Researcher: The target is an AA1-like domain-containing protein from the fungal family Didymosphaeriaceae, with this sequence: MKTILAPLFLLAGLAAANFDLYQVDENNSWDGTGAFSQWMIFEAEPDCDQALGKRDSFRVGSSDDVSGDAGVRCEPVEQCYYYGNPSEISTIEMNFNSDDPAKYHFTIYKDRNFDMVGLDGNVYGNCIVFPGDDFQCSEGTWSNGGKRMFRCLTEVTVQNIIDAQGGMVG

The starting design is a 71-residue minibinder: RRRRREKRRLLKRIYKQYKNILKKLKNPKFRKEFKEKFKEFLYKYKDLDPNDLRYEYREFIEKNYELFKKN

Folding the sequences together gives this model.
């Protein structure tokens, strides 16, 4: 009975895409000199309000050390930006909640078929390299360009991550 | 545990962008006003967590752009 329910549960998870991981460049036309590079997660293809961070999204910066603080460590660094090739990324360590080290801290390993592995060593999901649905969104002097890198199939939702943080505007 | 490294990187980028914009303001009165408004912004908002600070900063830049765009 449980083994039959497990396949049905996995199929339901696939049908309700759990989050997409995007590389996002944030620019301002008044400055004109450089982008704020960041990672964003969305439950599905975002509209521009989501892409600009106004609702239903979570953003987090790149870091070479995400122990004890929110951030995304991505290797190799030469693929870990807007124009990078997600199929060449070997490791993405995502700390989405610095207050609880056992929650919302996962690493995607290319060498493990893109399994999403928690700090306890358990598998919490599986991600696929999934380019497409790029966005270019502007409001006033601000613009965000985003490139989808991965789609992660998991029970963890963007709303779960938002609710676990002090930063409720994603 | 409060995203301190992310907060520091954000503030550093905010300050860099502020300096770049300040260089583009040619009118000395507008430069002085923008400096004063940026000090007020930091006093009011620098202790927000990163997502809220980023939101308030985006609004701050847009509001000041509208005030000073002819300089």
């Amino acid at each position: 009975m449980k083994t039959i329910l497990a396949p049905l549960f996995l199929l339901a998870g696939l049908a309700a895409a759990n989050f997409d991981l995007y590389q996002v460049d944030e620019n301002n036309s008044w400055d004109g000199t450089g982008a704020f590079s960041q990672w964003m997660i969305f439950e599905a293809e975002p509209d521009c309000d989501q892409a600009l961070g106004k609702r239903d999204s979570f953003r987090v910066g790149s870091s070479d050390d995400v122990s004890g603080d929110a951030g995304v460590r991505c290797e190799p660094v030469e693929q870990c930006y807007y124009y990078g090739n997600p199929s060449e990324i070997s490791t993405i360590e995502m700390n989405f909640n610095s207050d609880d080290p056992a929650k919302y801290h996962f690493t995607i390993y290319k060498d493990r078929n893109f399994d999403m592995v928690g700090l306890d060593g358990n598998v919490y999901g599986n991600c696929i390299v999934f380019p497409g649905d790029d966005f270019q969104c502007s409001e006033g002097t601000w613009s965000n360009g985003g490139k989808r890198m991965f789609r992660c199939l998991t029970e963890v939702t963007v709303q779960n991550i938002i609710d676990a943080q002090g930063g409720m505007v994603g | 545990r409060r995203r301190r490294r992310e907060k520091r990187r954000l503030l550093k980028r905010i300050y860099k962008q502020y300096k770049n914009i300040l260089k583009k303001l040619k009118n000395p009165k507008f430069r002085k006003e923008f400096k004063e408004k940026f000090k007020e912004f930091l006093y009011k908002y620098k202790d927000l967590d990163p997502n809220d600070l980023r939101y308030e900063y985006r609004e701050f830049i847009e509001k000041n752009y509208e005030l000073f765009k002819k300089n």

How does it sit?

Modeller: All structures and binding effects here are computed, with none measured in a laboratory. The binder has three helices. Its arginine-rich N-terminal end lies near the target's Asp65 and Asp69, and helix 1 continues past the target's Phe36 and Asp31. Side chains from all three helices gather around the target's loop residue Trp30, while helix 3 also covers its Trp142. Each step is compared with the parent, the best design so far.

Researcher: The binder's Arg5, in helix 1, forms a salt bridge with the target's Asp65 and hydrogen-bonds to its backbone. If we make Arg5Lys, do we lose affinity?

Modeller: No, predicted affinity is kept, and the parent stays. Lysine loses that hydrogen bond but retains the salt bridge and the contacts with the target's Asp69. A positive charge seems sufficient in this design.

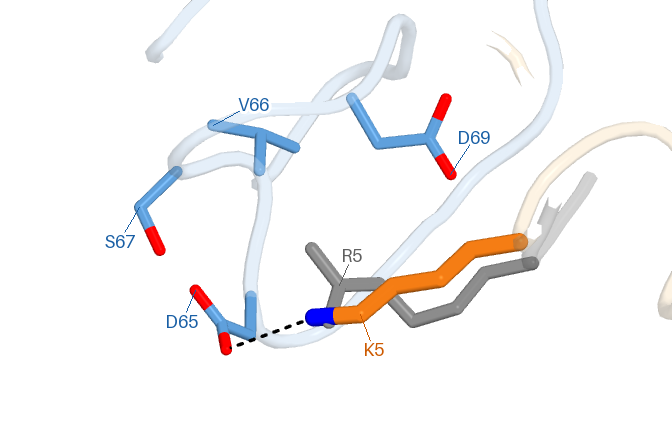
Arg5Lys near the target's Asp65 and Asp69, with the old side chain gray, the new one orange and target residues blue. Only one of the repeated predictions is pictured each time, with dashes for its possible hydrogen bonds; a bond that most other predictions lack is treated as absent in the text.

Researcher: The binder's loop residue Asp49 has no steady target contact, while its Tyr65, in helix 3, rests on the target's Trp30 and Thr141. True or false: Asp49Pro/Tyr65Val changes binding very little.

Modeller: False; predicted binding deteriorates sharply, and we discard the pair. No reliable placement emerges. Valine may be too small to replace the ring, or proline may distort the loop; this step cannot separate them.

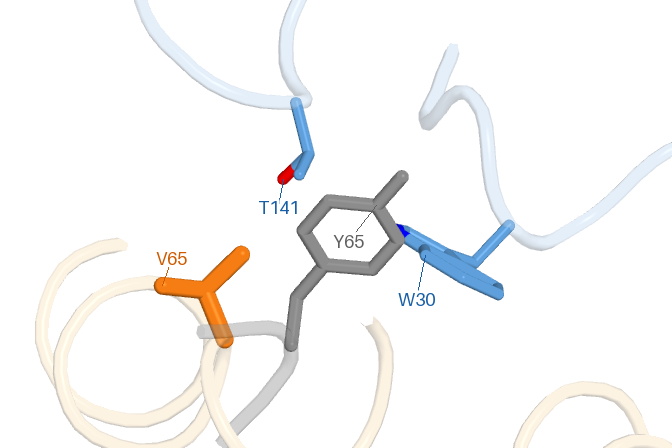
Tyr65Val beside the target's Trp30 and Thr141.

Researcher: Take that same tyrosine alone. Is the effect of Tyr65Thr on affinity positive, negative, or null?

Modeller: Negative, in the prediction, so tyrosine stays. Threonine only grazes the target's Trp30 and Thr141, and the binder's Leu25 and Phe34 also lose hold of Trp30. The large ring probably supports the whole cluster around that tryptophan.

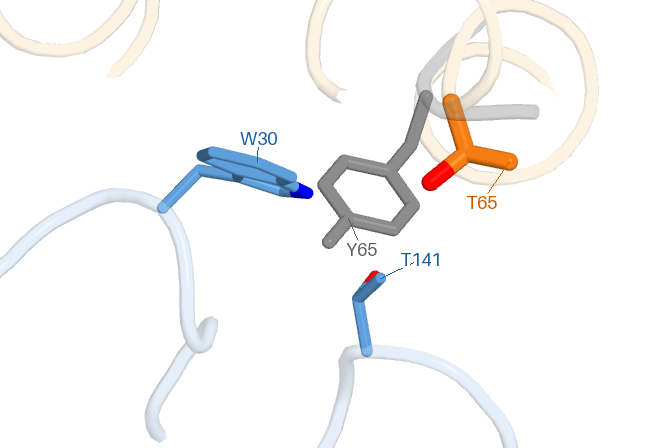
Tyr65Thr with the target's Trp30 and Thr141.

Researcher: The binder's Ile14, in helix 1, makes no lasting contact with the target. Is Ile14Arg worth synthesizing for tighter binding?

Modeller: No, it is predicted to bind far worse, with no dependable pose. Target contacts don't explain this. Isoleucine may help pack the binder's own helices, where a charge would be hard to bury.

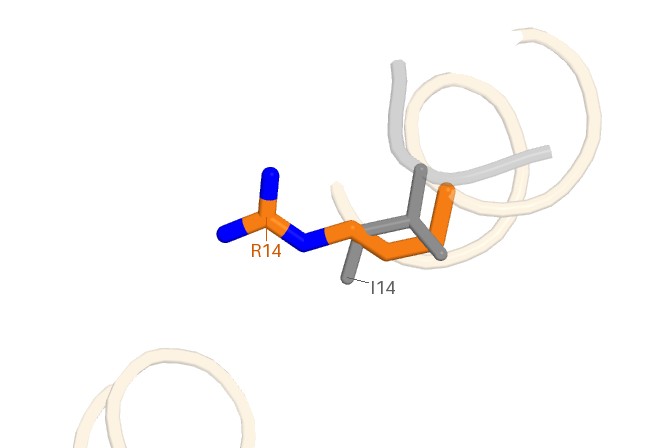
Ile14Arg, with no target residue close enough to be drawn.

Researcher: The binder's Arg9, also in helix 1, hydrogen-bonds to the backbone of the target's Ser62. Is binding preserved, improved, or reduced following Arg9Ile?

Modeller: Preserved, as modelled, and the parent is unchanged. Isoleucine cannot make that bond and just brushes the target's Phe36. The bond may be worth little because water can replace it.

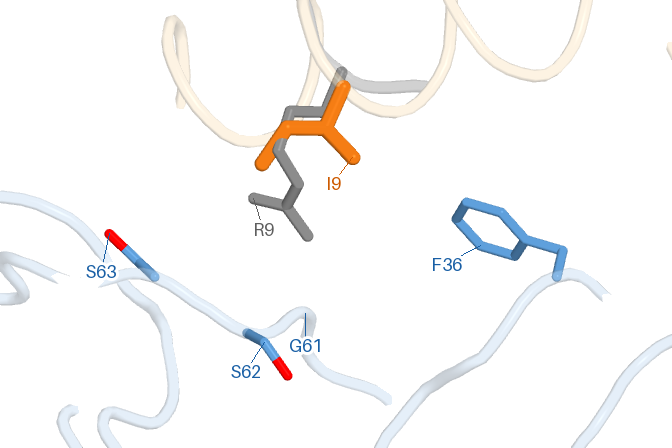
Arg9Ile near the target's Phe36 and Ser62.

Researcher: The binder's Leu25, in the loop after helix 1, lies against the target's Trp30. Evaluate Leu25Lys against the parent.

Modeller: It is expected to underperform by a wide margin, so leucine remains. The variant finds no convincing pose. A charged amine probably suits the nonpolar cluster around the tryptophan poorly.

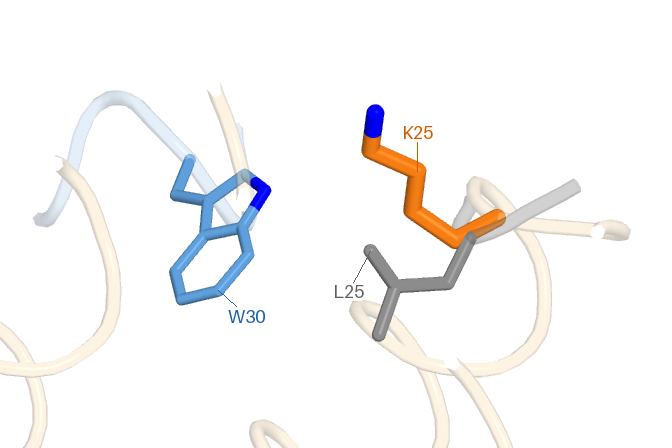
Leu25Lys, laid onto the parent's pose, beside the target's Trp30.

Researcher: In helix 1, the binder's Gln17 hydrogen-bonds to the target's Asp31 and touches Trp142, while the binder's Ile21 packs against the target's Trp30 and Asp31. If we make Gln17Ser/Ile21Glu, do we lose affinity?

Modeller: Yes, predicted affinity falls steeply, and the pair is dropped. Its placement is uncertain. Glutamate would put a negative charge beside the target's Asp31 and remove a nonpolar contact, though this step alone cannot assign blame.

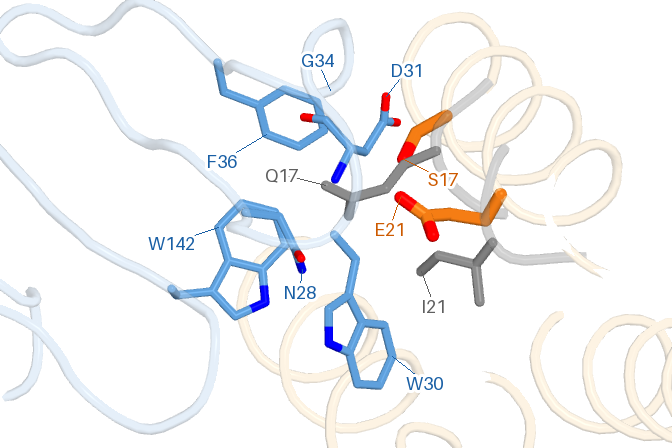
Gln17Ser/Ile21Glu near the target's Trp30, Asp31 and Trp142.

Researcher: The binder's Arg4, at the start of helix 1, hardly reaches the target's Asp69. True or false: Arg4Gly changes binding very little.

Modeller: True, by the prediction, and we keep the parent. Glycine makes the same marginal contact, suggesting that the arginine side chain contributes little here.

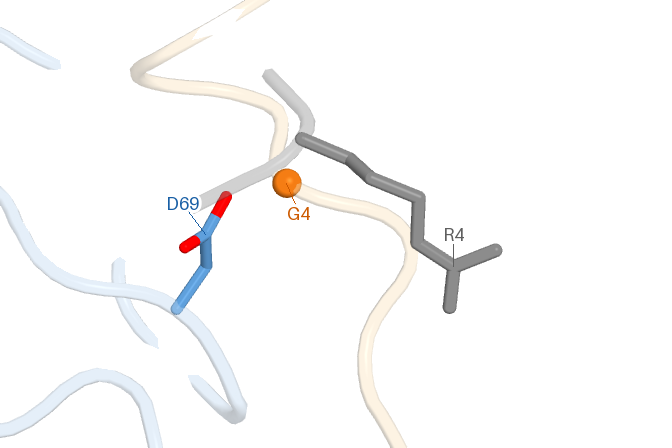
Arg4Gly beside the target's Asp69.

Researcher: Return to the binder's Gln17, which meets the target's Asp31 and Trp142. Is the effect of Gln17Ser alone positive, negative, or null?

Modeller: Positive: predicted binding improves, and this becomes the parent. Serine gives up Trp142 but still hydrogen-bonds to Asp31, and the binder's Arg13 and Lys16 now reach the target's Thr33. A shorter side chain may let the helix settle better against this loop. It also points to Ile21Glu as the likely trouble in the earlier pair.

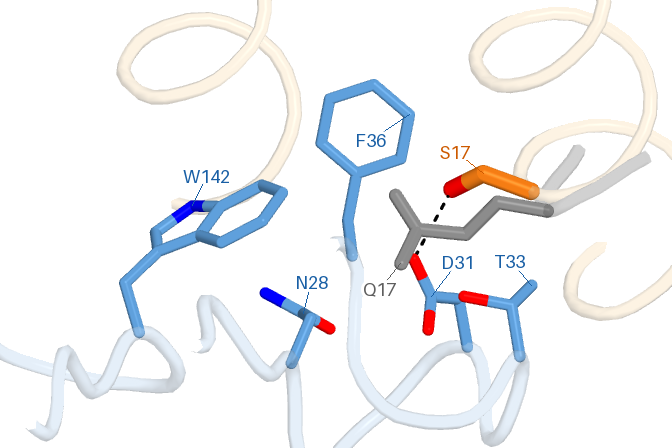
Gln17Ser near the target's Asp31, Thr33 and Trp142.

Researcher: The binder's terminal Arg1 only skims the target's Asp69. Is Arg1His worth making for tighter binding?

Modeller: Probably not; predicted binding looks unchanged, so the parent stands. Histidine skims the same residue, and this end is probably too loosely engaged for the swap to matter.

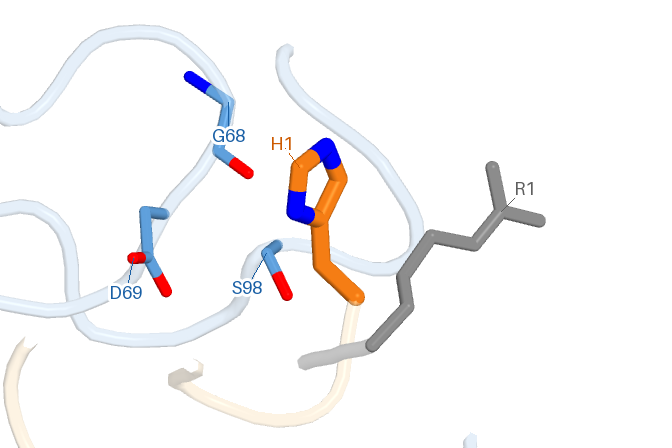
Arg1His near the target's Asp69 and Ser98.

Researcher: The binder's Arg2, in the opening loop, leans on the target's Asn97 and Ser98. The binder's Lys24, in helix 1, hydrogen-bonds to the backbone of the target's Trp30. Is binding preserved, improved, or reduced following Arg2Asn/Lys24Asn?

Modeller: Improved, as computed, and both mutations are carried forward. The binder's Asn2 hydrogen-bonds to the target's Asn97, while Asn24 has no steady partner. The binder's Phe34 and Phe68 regain contact with the target's Trp30. Either the new bond or the better packing could help, and neither mutation can be credited alone.

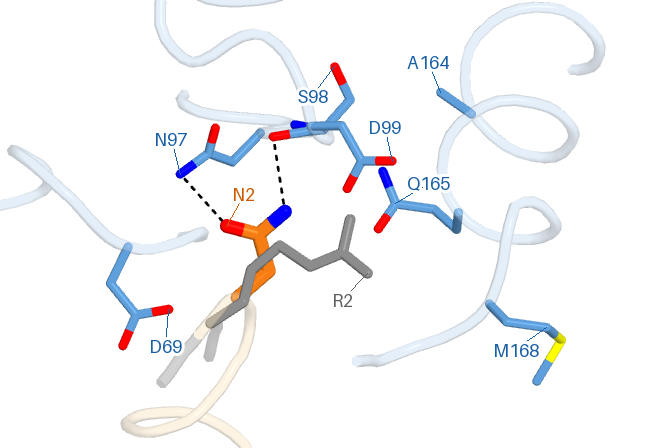
Arg2Asn beside the target's Asn97, Ser98 and Asp99.

Researcher: The binder's Arg13, in helix 1, now forms a salt bridge with the target's Glu26 and lies against its Phe36 and Trp142. How does Arg13Met compare with the parent?

Modeller: It is predicted to underperform badly, so arginine stays. Methionine keeps only the Phe36 contact. This site apparently wants both things arginine offers: a charge for the glutamate and a long, flat-tipped side chain for the aromatic rings.

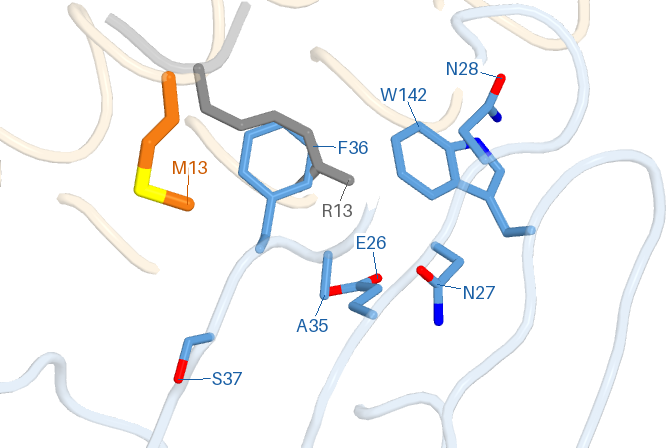
Arg13Met among the target's Glu26, Phe36 and Trp142.

Researcher: The binder's Glu62, in helix 3, packs along the target's Gly140 to Trp142 and hydrogen-bonds to the side chain and backbone of Thr141. If we make Glu62Asp, do we lose affinity?

Modeller: No, we are predicted to gain it, and this is the new parent. Aspartate keeps those hydrogen bonds and the Gly140 contact, with less packing otherwise. The contacts don't explain the gain, though a shorter side chain may lose less freedom on binding.

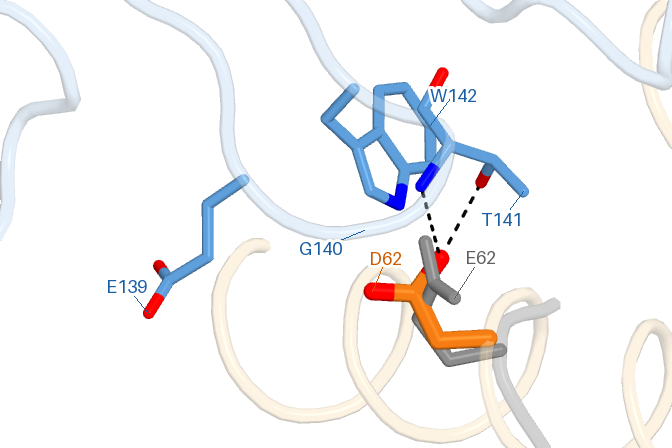
Glu62Asp beside the target's Gly140, Thr141 and Trp142.

Researcher: The backbone of the binder's Arg4 now hydrogen-bonds to the target's Asp69, and the binder's Phe68, in helix 3, sits on the target's Trp30. True or false: Arg4Glu/Phe68Tyr changes binding very little.

Modeller: False; modelled binding deteriorates, and neither is kept. Glutamate scarcely meets Asp69, and both the new tyrosine and the binder's Phe34 lose steady contact with Trp30. Charge repulsion, a poorly accommodated hydroxyl, or both could be responsible.

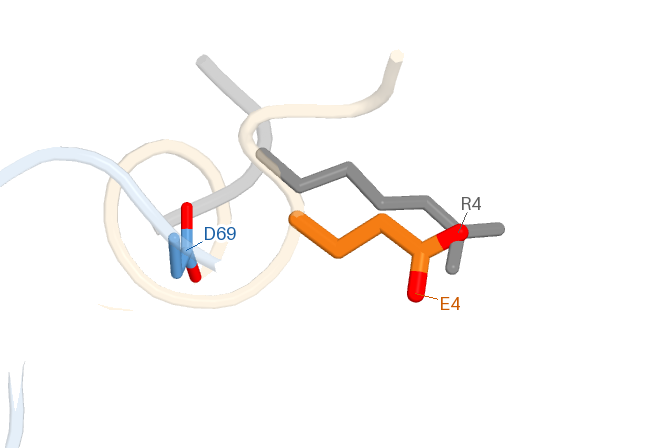
Arg4Glu beside the target's Asp69.

Researcher: The binder's loop residue Arg3 rests on the target's Phe58 and hydrogen-bonds with its Arg59 and Ser98. The binder's Ile21 still covers the target's Trp30 and Asp31. Is the effect of Arg3Asn/Ile21Lys positive, negative, or null?

Modeller: Strongly negative in the prediction, with no trustworthy pose, so the parent stays. Both variants carrying a charge at binder position 21 fare badly, which suggests it needs a nonpolar residue. Losing Arg3 could also contribute.

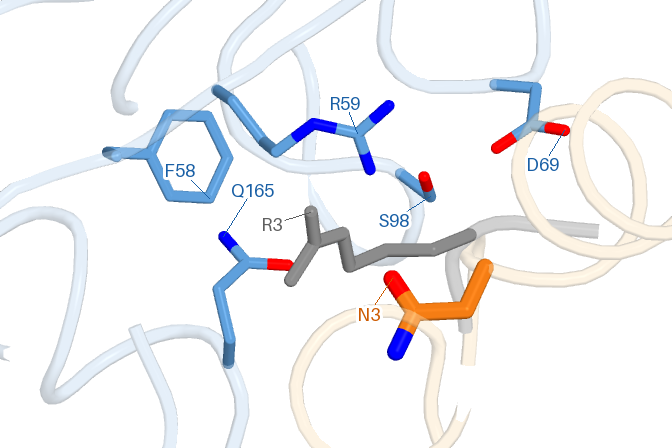
Arg3Asn, laid onto the parent's pose, near the target's Phe58, Arg59 and Ser98.

Researcher: The binder's Arg5 now hydrogen-bonds to the target's backbone at Asp65, Asp69 and Ala70, and the binder's Arg9 touches the target's Phe36. Is Arg5Lys/Arg9Leu worth synthesizing?

Modeller: No, it is expected to bind worse. Lysine only grazes the target's loop, and leucine has no steady contact. Arg5Lys was tolerated earlier, but this parent may rely more on arginine's branched array of hydrogen-bond donors. The leucine could equally be the cause.

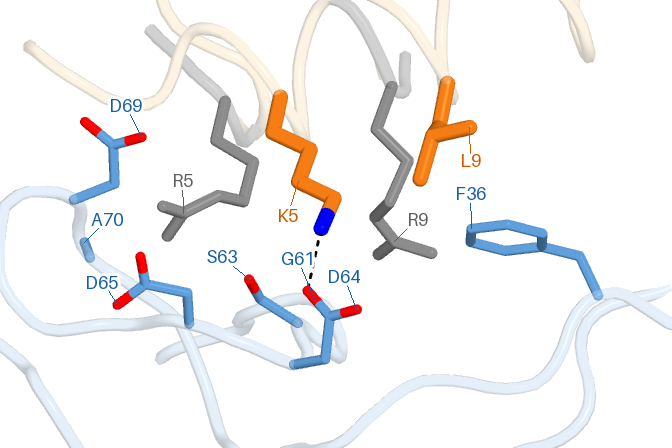
Arg5Lys/Arg9Leu near the target's Phe36, Asp65, Asp69 and Ala70.

Researcher: The binder's Asn20, in helix 1, hydrogen-bonds to the backbone of the target's Asp31 and touches its Thr33. Is binding preserved, improved, or reduced following Asn20Tyr?

Modeller: Reduced, as predicted, so asparagine remains. Tyrosine spreads over the target's Asp31 to Thr33 but loses the hydrogen bond, and the binder's Arg13 switches its salt bridge from the target's Glu26 to Asp31. The bulky ring may push the helix out of position.

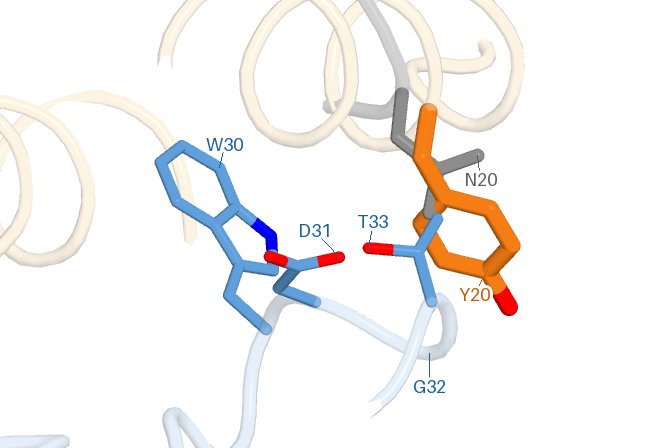
Asn20Tyr against the target's Asp31, Gly32 and Thr33.

Researcher: In this parent, the binder's Arg1 has no steady target contact. Evaluate Arg1Gln.

Modeller: It probably matches the parent in predicted binding and is not adopted. Glutamine makes only a glancing contact with the target's Asp69, again consistent with a loose terminus.

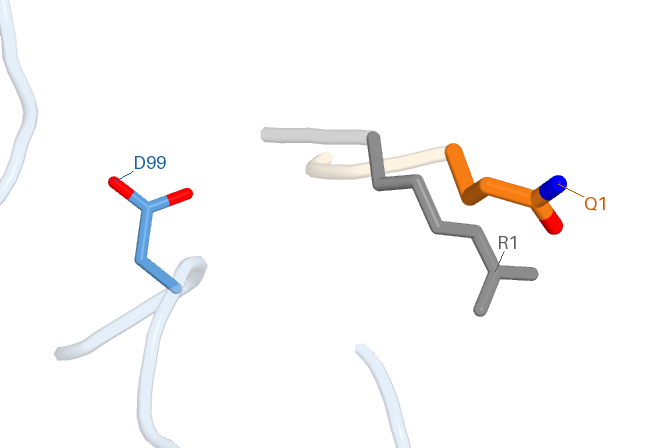
Arg1Gln near the target's Asp99.

Researcher: Which design comes out best overall?

Modeller: The one carrying Arg2Asn/Gln17Ser/Lys24Asn/Glu62Asp. It is predicted to bind far better than the start, with a confidently modelled interface. Its sequence is: RNRRREKRRLLKRIYKSYKNILKNLKNPKFRKEFKEKFKEFLYKYKDLDPNDLRYEYREFIDKNYELFKKN

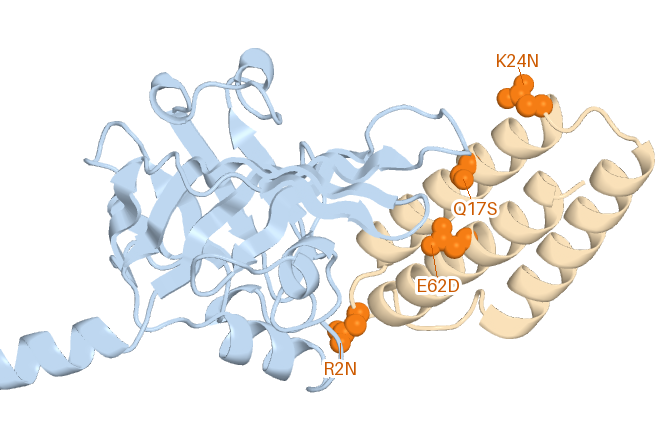
The final complex, with the target pale blue, the binder pale orange and side chains that differ from the start as orange spheres.

Researcher: What does this target want from a binder?

Modeller: The predictions favor nonpolar and aromatic side chains around the target's Trp30, supplied by the binder's Ile21, Phe34, Ile61, Tyr65 and Phe68, with Leu25 retained nearby. They favor arginine at binder position 13, reaching the target's Glu26 and Phe36. Short hydrogen-bonding residues suit the polar edges: the binder's Ser17 and Asn20 at the target's Asp31, and the binder's Asp62 at the target's Thr141. The binder's Tyr57 and Arg58 cover the target's Trp142, though neither was varied.

Binder position 1 looks tolerant, while Arg3 and Arg5 are safer kept. The predictions argue against charges at binder positions 14, 21 and 25, a small residue at 65, a bulky ring at 20, and losing the charge at 13.